The target is a protein often found in actinomycetes, clustered with signal peptidase and/or RNaseHII, possibly represented here by a single domain.

Target sequence: MSAEDLENYETDMELQLYREYRDVVGLFTYVVETERRFYLANHVDLQARSADGEVYFDLTLQDAWVWDVYRSARFVKNVRVITFKDVNVEELAKSDDLELLKASDLGNDLGN

Starting nanobody, numbered sequentially along the chain: QVQLVESGGGLVQPGGSLRLSCAASGSGFDVVLMGWYRQAPGEQRESVASMDFDGITYYADSVKGRFTISRDNAKNTVALQMNSLKPEDTAVYYCHAFVGRHSGLRLYWGQGTQVTVSS

Modelled complex:
Amino acid sequence: MSAEDLENYETDMELQLYREYRDVVGLFTYVVETERRFYLANHVDLQARSADGEVYFDLTLQDAWVWDVYRSARFVKNVRVITFKDVNVEELAKSDDLELLKASDLGNDLGN
Amino acid sequence: QVQLVESGGGLVQPGGSLRLSCAASGSGFDVVLMGWYRQAPGEQRESVASMDFDGITYYADSVKGRFTISRDNAKNTVALQMNSLKPEDTAVYYCHAFVGRHSGLRLYWGQGTQVTVSS
């Protein structure tokens, strides 16, 4: 498999993942973004904690979906993330159209 | 890295027309949705129109019938034809794009282009 063939294959997988996201986003209340992952979730617990003078975030998601091209099972009952990086949690509008995420809210965290 | 380059803003009289254009440039990316937001002074940014790569569209109620979004997936460009412009359409218009990656969505914004509708 050439490098071009692998890139095209990954592109097709990413487009199919977007179609899945489009189909499922209306089932969820929150968007959650960590340094490594993008999640949809219905229940979010985010705690700022301290150990040895450092602040970290302890994030628990329940009833979640993860944006990950390489996963076969993207619905996940429970997720726990421990991170020293920022975590963004936003509540989705109650709509199933393409504007479910307010771009200004998400863009402020992901922006240029 | 994706860059969005906008053009087509300006000053126009009420009832006039403008066409905004935006091109996404960069390598190794899938632009799954492109669209336009606008922000008037002192107001929150609002969605105007968008189109995904399958051609599914959204329009804000305030622009339906007057604005038309079009997209060229091969060139990763989006355009907004704005007809029957009103003073209420005065705002900075921002192109935006959702780009899918294997482990996340990335949202990119252009720098904005001013549209002013005034006598």

All structures and binding effects described here came from calculation rather than experiment.

The first variant combined S50T in CDR2 with G100L in CDR3 and was predicted to impair binding, so the starting nanobody remained the parent. Binder Ser50 had only grazed target Leu98, and binder Gly100 had lain just within reach of target Glu14 and Trp67. The variant could not be docked reliably. Leucine may have crowded the space that glycine left open, but the two mutations were not separated.

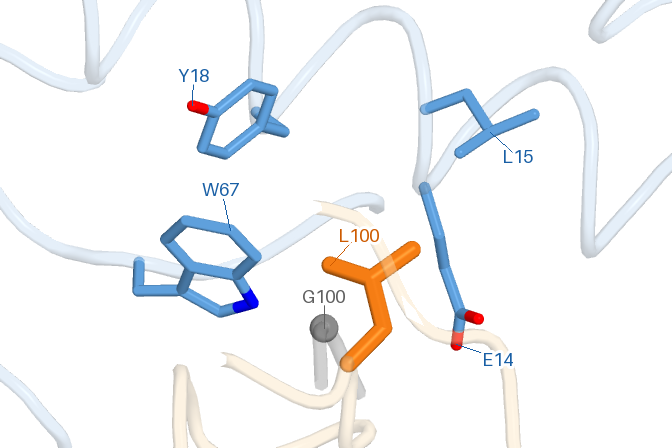
G100L near target Glu14, Leu15, Tyr18 and Trp67, with the old side chain in gray, the new one in orange and target residues in blue. In every panel, a dashed line is a polar contact in that particular model; the text follows the consensus of the predictions, so the two can differ.

G28E in CDR1, together with S103R in CDR3, left predicted binding essentially unchanged and was not kept. Binder Arg103 reached further than serine had, forming a salt bridge with target Asp68, but it also lay against the like-charged target Arg37. Binder Glu28, replacing a glycine with no stable contact, came close to another acid, target Glu7. Attraction and repulsion may have cancelled.

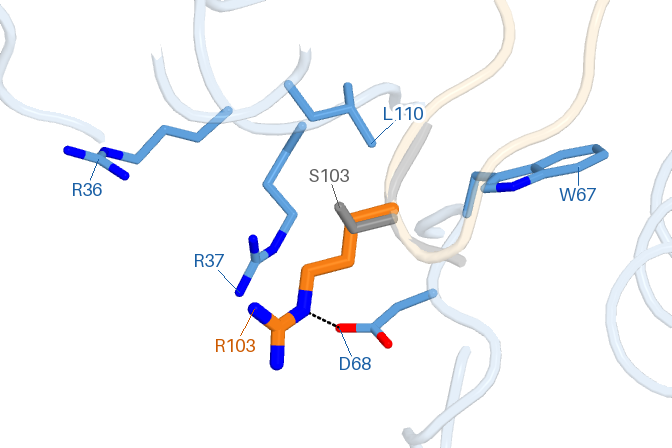
S103R beside target Arg36, Arg37, Trp67, Asp68 and Leu110.

D52W, in CDR2, was strongly disfavored by the calculation. Binder Asp52 had rested against target Tyr18, hydrogen-bonded to it and formed a salt bridge with target Arg22. With tryptophan there, no credible complex emerged. A bulky, uncharged indole cannot reproduce a carboxylate's interactions, which probably explains the loss.

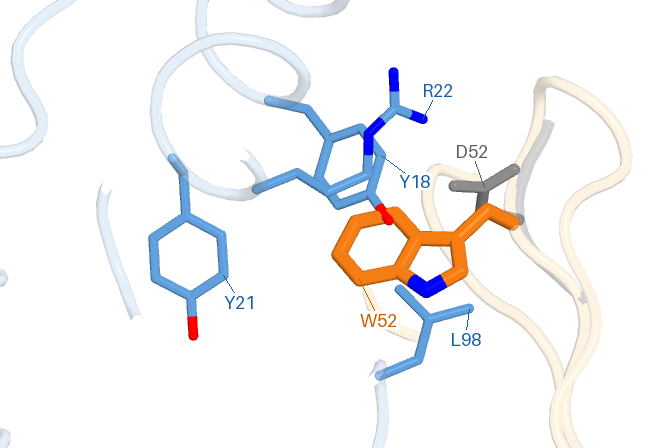
D52W overlaid on the parent's pose, with target Tyr18, Tyr21, Arg22 and Leu98.

With G100S, the model saw no real change in binding, and glycine stayed. Binder Ser100 made fuller contact with target Trp67, while binder His102 lost its main-chain hydrogen bond to target Val69. The position evidently had room for a small side chain, though with no net benefit.

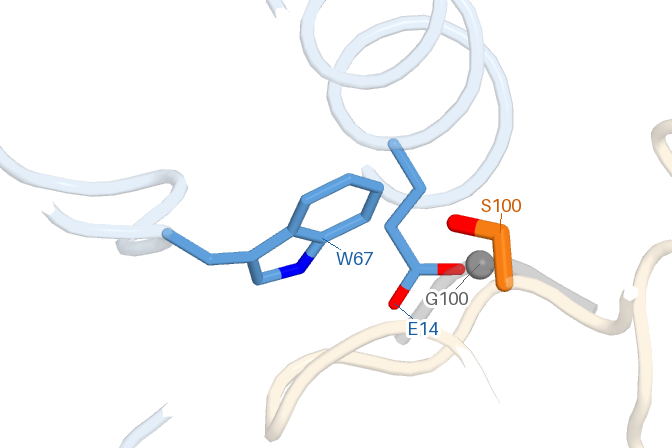
G100S next to target Glu14 and Trp67.

G104A, further along CDR3, was neutral in the calculation and was set aside. Binder Gly104 had skimmed target Phe38 and Trp67, and alanine gained a backbone hydrogen bond to Trp67. A methyl group perhaps added too little surface to matter.

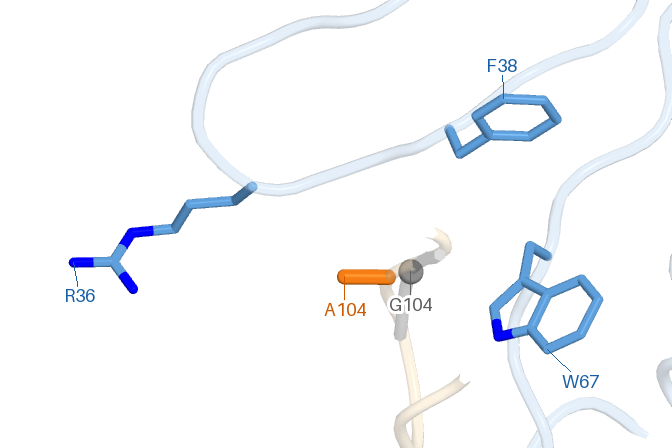
G104A near target Arg36, Phe38 and Trp67.

The CDR2 mutation D54S made the nanobody far less likely to bind, by the model. Binder Asp54 had formed salt bridges with Arg19 and Arg22 on the target helix, and the serine variant found no dependable binding position. Serine is small and polar, so the likely cause was the missing negative charge rather than crowding.

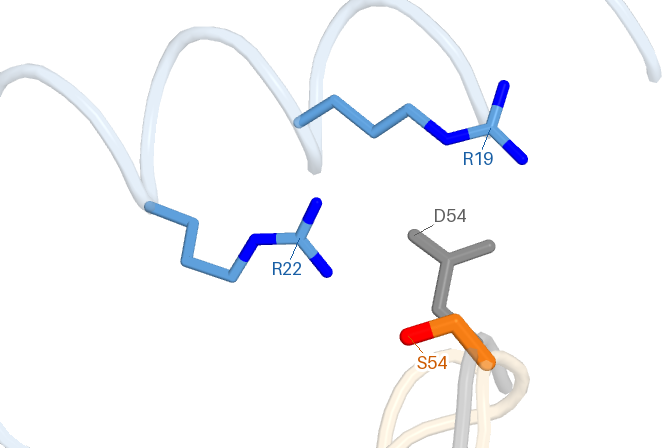
D54S overlaid on the parent's pose, facing target Arg19 and Arg22.

Pairing F53M in CDR2 with Y108R in CDR3 was predicted to impair binding. Binder Phe53 had leaned on target Leu15, whereas binder Tyr108 had no consistent partner on the target. The variant's placement was too uncertain to read contacts from. Flexible methionine may have covered the leucine less well than a ring, although an indirect effect of the new arginine on CDR3 was also possible.

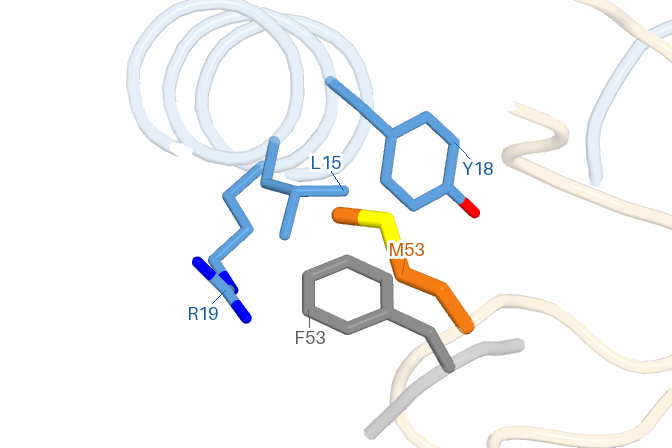
F53M alongside target Leu15, Tyr18 and Arg19.

G28R with S103Y was favored by the calculation, and this variant became the parent. Binder Arg28 reached the target helix that glycine had missed, lying along Glu7 and Thr11 and hydrogen-bonding to the backbone of Glu7 and to Thr11. Where serine had made only glancing contact, binder Tyr103 settled against target Arg37, Asp68 and Tyr70, and its main chain bonded to that of target Phe38. Neighboring binder His102 also gained hydrogen bonds to target Glu14 and Tyr70.

Compared with the earlier Glu28 and Arg103, these residues plausibly suited their surroundings better: a base approached an acidic stretch of helix, and a neutral ring covered a patch of mixed charge. Neither mutation was tested alone, so the credit belonged to the pair.

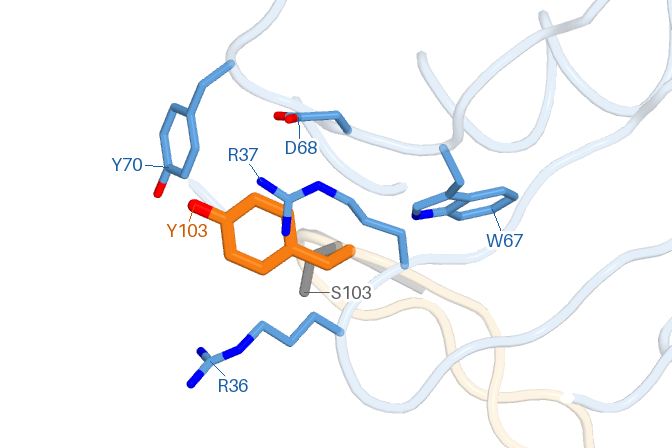
S103Y among target Arg36, Arg37, Trp67, Asp68 and Tyr70.

L107N made little difference to predicted binding and was not carried forward. Late in CDR3, binder Leu107 had only brushed target Lys102, and asparagine had similarly faint contact with target Ala103, Leu106 and Asn108. The position seemed too peripheral for its polarity to count.

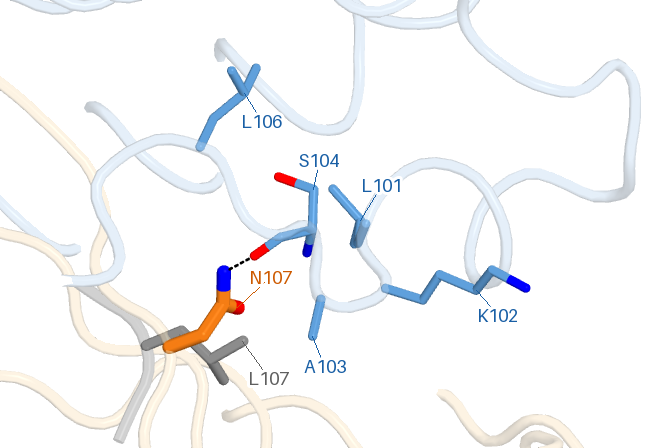
L107N near target Leu101, Lys102, Ala103, Ser104 and Leu106.

The calculation heavily disfavored D52F. Phenylalanine could offer neither the hydrogen bond to target Tyr18 nor the salt bridge to target Arg22 that binder Asp52 had made, and no convincing complex was found. As with tryptophan, an aromatic ring appeared to be a poor substitute for the small acid.

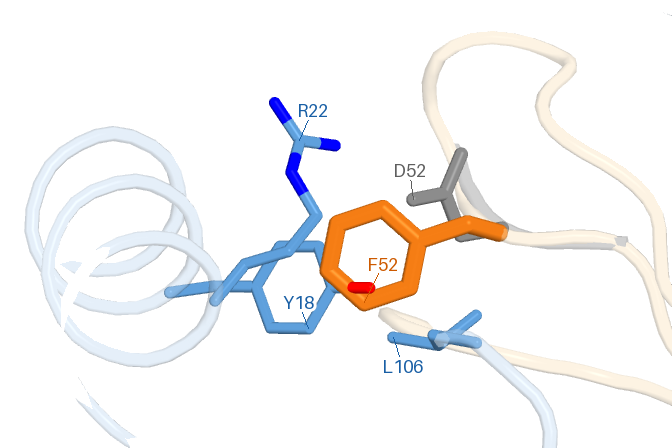
D52F overlaid on the parent's pose, with target Tyr18, Arg22 and Leu106.

H102V, in CDR3, was about as likely to bind as the parent, by the model, so histidine was retained. Valine gave up the histidine's hydrogen bond to target Tyr70 but still touched that ring, bonded to target Glu14 through its backbone, and kept the main-chain pairing with target Val69. This suggested that the backbone did much of the work at binder position 102.

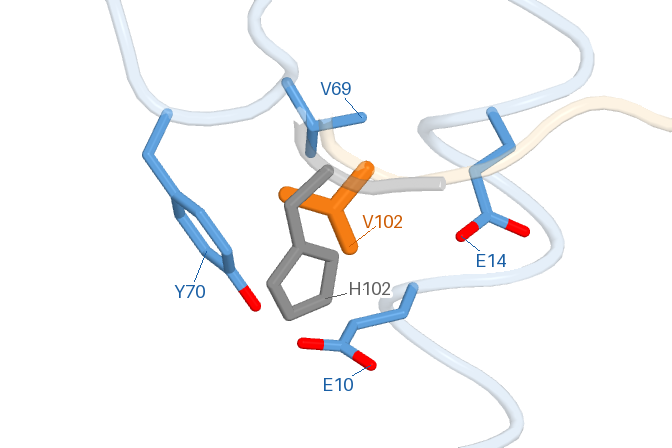
H102V beside target Glu10, Glu14, Val69 and Tyr70.

D30I, in CDR1, was predicted to improve binding and was adopted into the parent. Binder Asp30 had sat against target Thr11 and Glu14, hydrogen-bonding to the threonine but placing its negative charge beside the glutamate. Isoleucine kept contact with both residues. Relief of that repulsion, along with a nonpolar surface against the helix, probably outweighed the lost hydrogen bond.

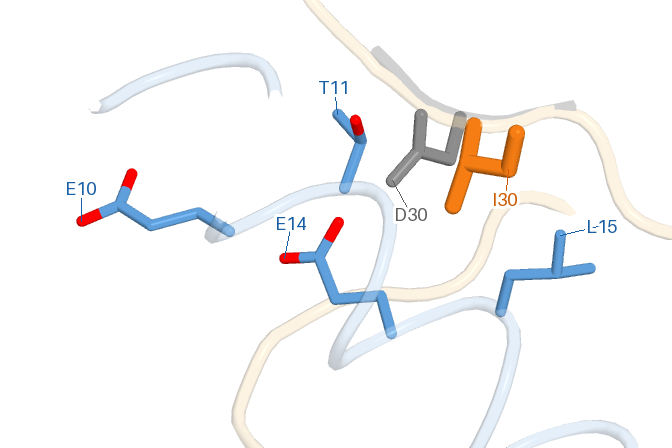
D30I against target Glu10, Thr11, Glu14 and Leu15.

Predicted binding held steady with Y58H in CDR2, and the parent kept its tyrosine. Binder Tyr58 had by then come to rest on target Leu98, whereas histidine contacted and hydrogen-bonded to target Glu99. A nonpolar contact was apparently traded for a polar one of similar worth.

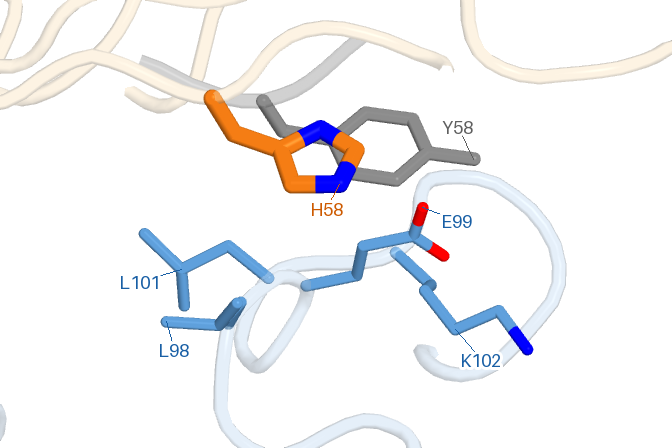
Y58H near target Leu98, Glu99, Leu101 and Lys102.

The combination of D52E and Y58K was disfavored by the calculation. Binder Glu52 preserved the aspartate's hydrogen bond to target Tyr18 and salt bridge to target Arg22. Binder Lys58, however, lost the tyrosine's contact with target Leu98 and scarcely reached target Asp97. Elsewhere, binder Ile56 left target Arg22 and binder Tyr103 lost its main-chain bond to target Phe38, although binder Phe53 gained contacts. The longer acid may have shifted CDR2, or the ring at 58 may have been missed, and this variant could not distinguish the two.

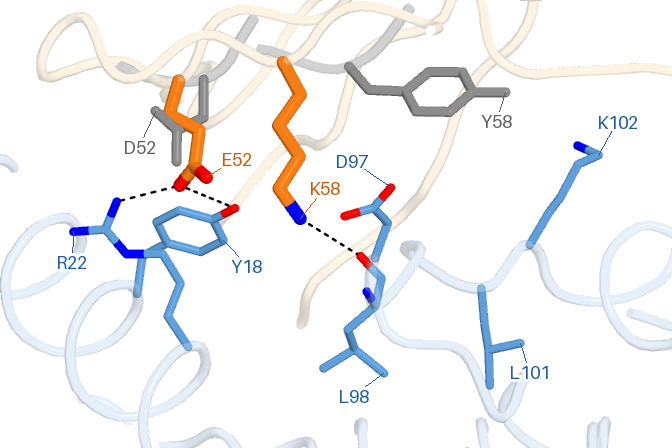
D52E and Y58K with target Tyr18, Arg22, Asp97, Leu98, Leu101 and Lys102.

G104F made the nanobody more likely to bind, by the model, and gave a new parent. Where glycine had hardly engaged the target, binder Phe104 spread across the target loop of Glu35, Arg36 and Arg37 and made a backbone hydrogen bond to target Trp67. Binder Phe98 also picked up target Leu100, while Tyr103 gave up its main-chain bond to target Phe38. Alanine had made the same bond to Trp67 in an earlier parent without benefit, so the gain probably came from the ring, which can lie flat against long charged side chains.

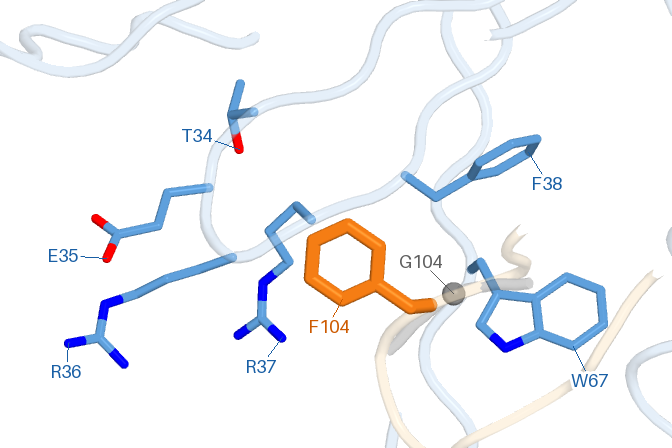
G104F among target Thr34, Glu35, Arg36, Arg37, Phe38 and Trp67.

L33V in CDR1 with F98L in CDR3 had no appreciable effect on predicted binding and was not kept. Binder Val33 engaged target Tyr18, Leu98 and Glu99 more closely than leucine had. At binder position 98, leucine exchanged the phenylalanine's contacts with target Leu100 and Leu101 for contact with Glu99, and binder Ser47 and Ser50 gained hydrogen bonds to target Asp97. This target loop seemed to settle differently without fitting any better.

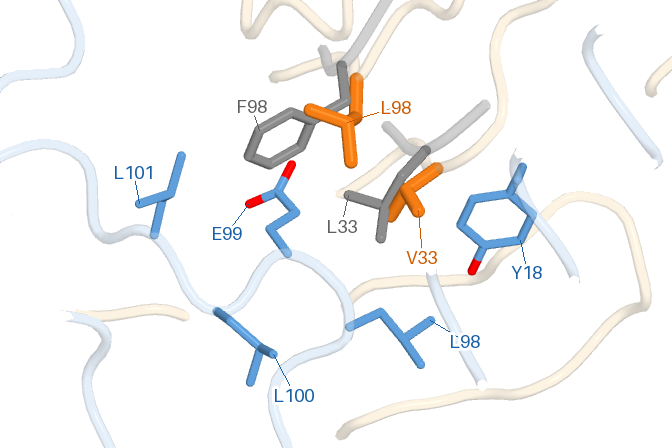
L33V and F98L near target Tyr18, Leu98, Glu99, Leu100 and Leu101.

The best design of the run carried G28R, D30I, S103Y and G104F. The calculation favored it over the start by a wide margin, although confidence in the modelled interface was only moderate. In that model, binder Arg28 formed a salt bridge with target Glu14.

Final nanobody: QVQLVESGGGLVQPGGSLRLSCAASGSRFIVVLMGWYRQAPGEQRESVASMDFDGITYYADSVKGRFTISRDNAKNTVALQMNSLKPEDTAVYYCHAFVGRHYFLRLYWGQGTQVTVSS

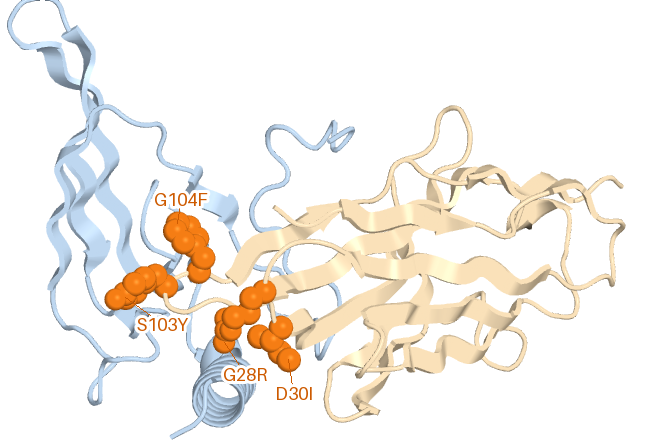
The whole final complex, with the target in pale blue, the binder in pale orange and the side chains that differ from the start as orange spheres.

Overall, the predictions favored a binder that followed the changing charge along the target helix. At the basic end, they favored Asp52 and Asp54 facing target Tyr18, Arg19 and Arg22, with Phe53 between them on target Leu15. At the acidic end, around target Glu7, Thr11 and Glu14, they favored nonpolar Ile30 and basic Arg28. In CDR3, they favored aromatic rings at 103 and 104 over target Glu35 to Arg37, Asp68 and Tyr70, with Arg28 and Tyr103 supported only as a pair. Backbone hydrogen bonds to target Trp67 and Val69 and the contact of binder Leu105 with target Tyr21, Phe38 and Trp67 completed that patch, while binder positions 58, 102 and 107 tolerated some change. The predictions argued most strongly against an aromatic residue at 52 or loss of the acid at 54, and also against an acid at 30 beside target Glu14. Leucine at 100, methionine at 53, glutamate at 52 and lysine at 58 were more tentative things to avoid, since each was disfavored only alongside another mutation.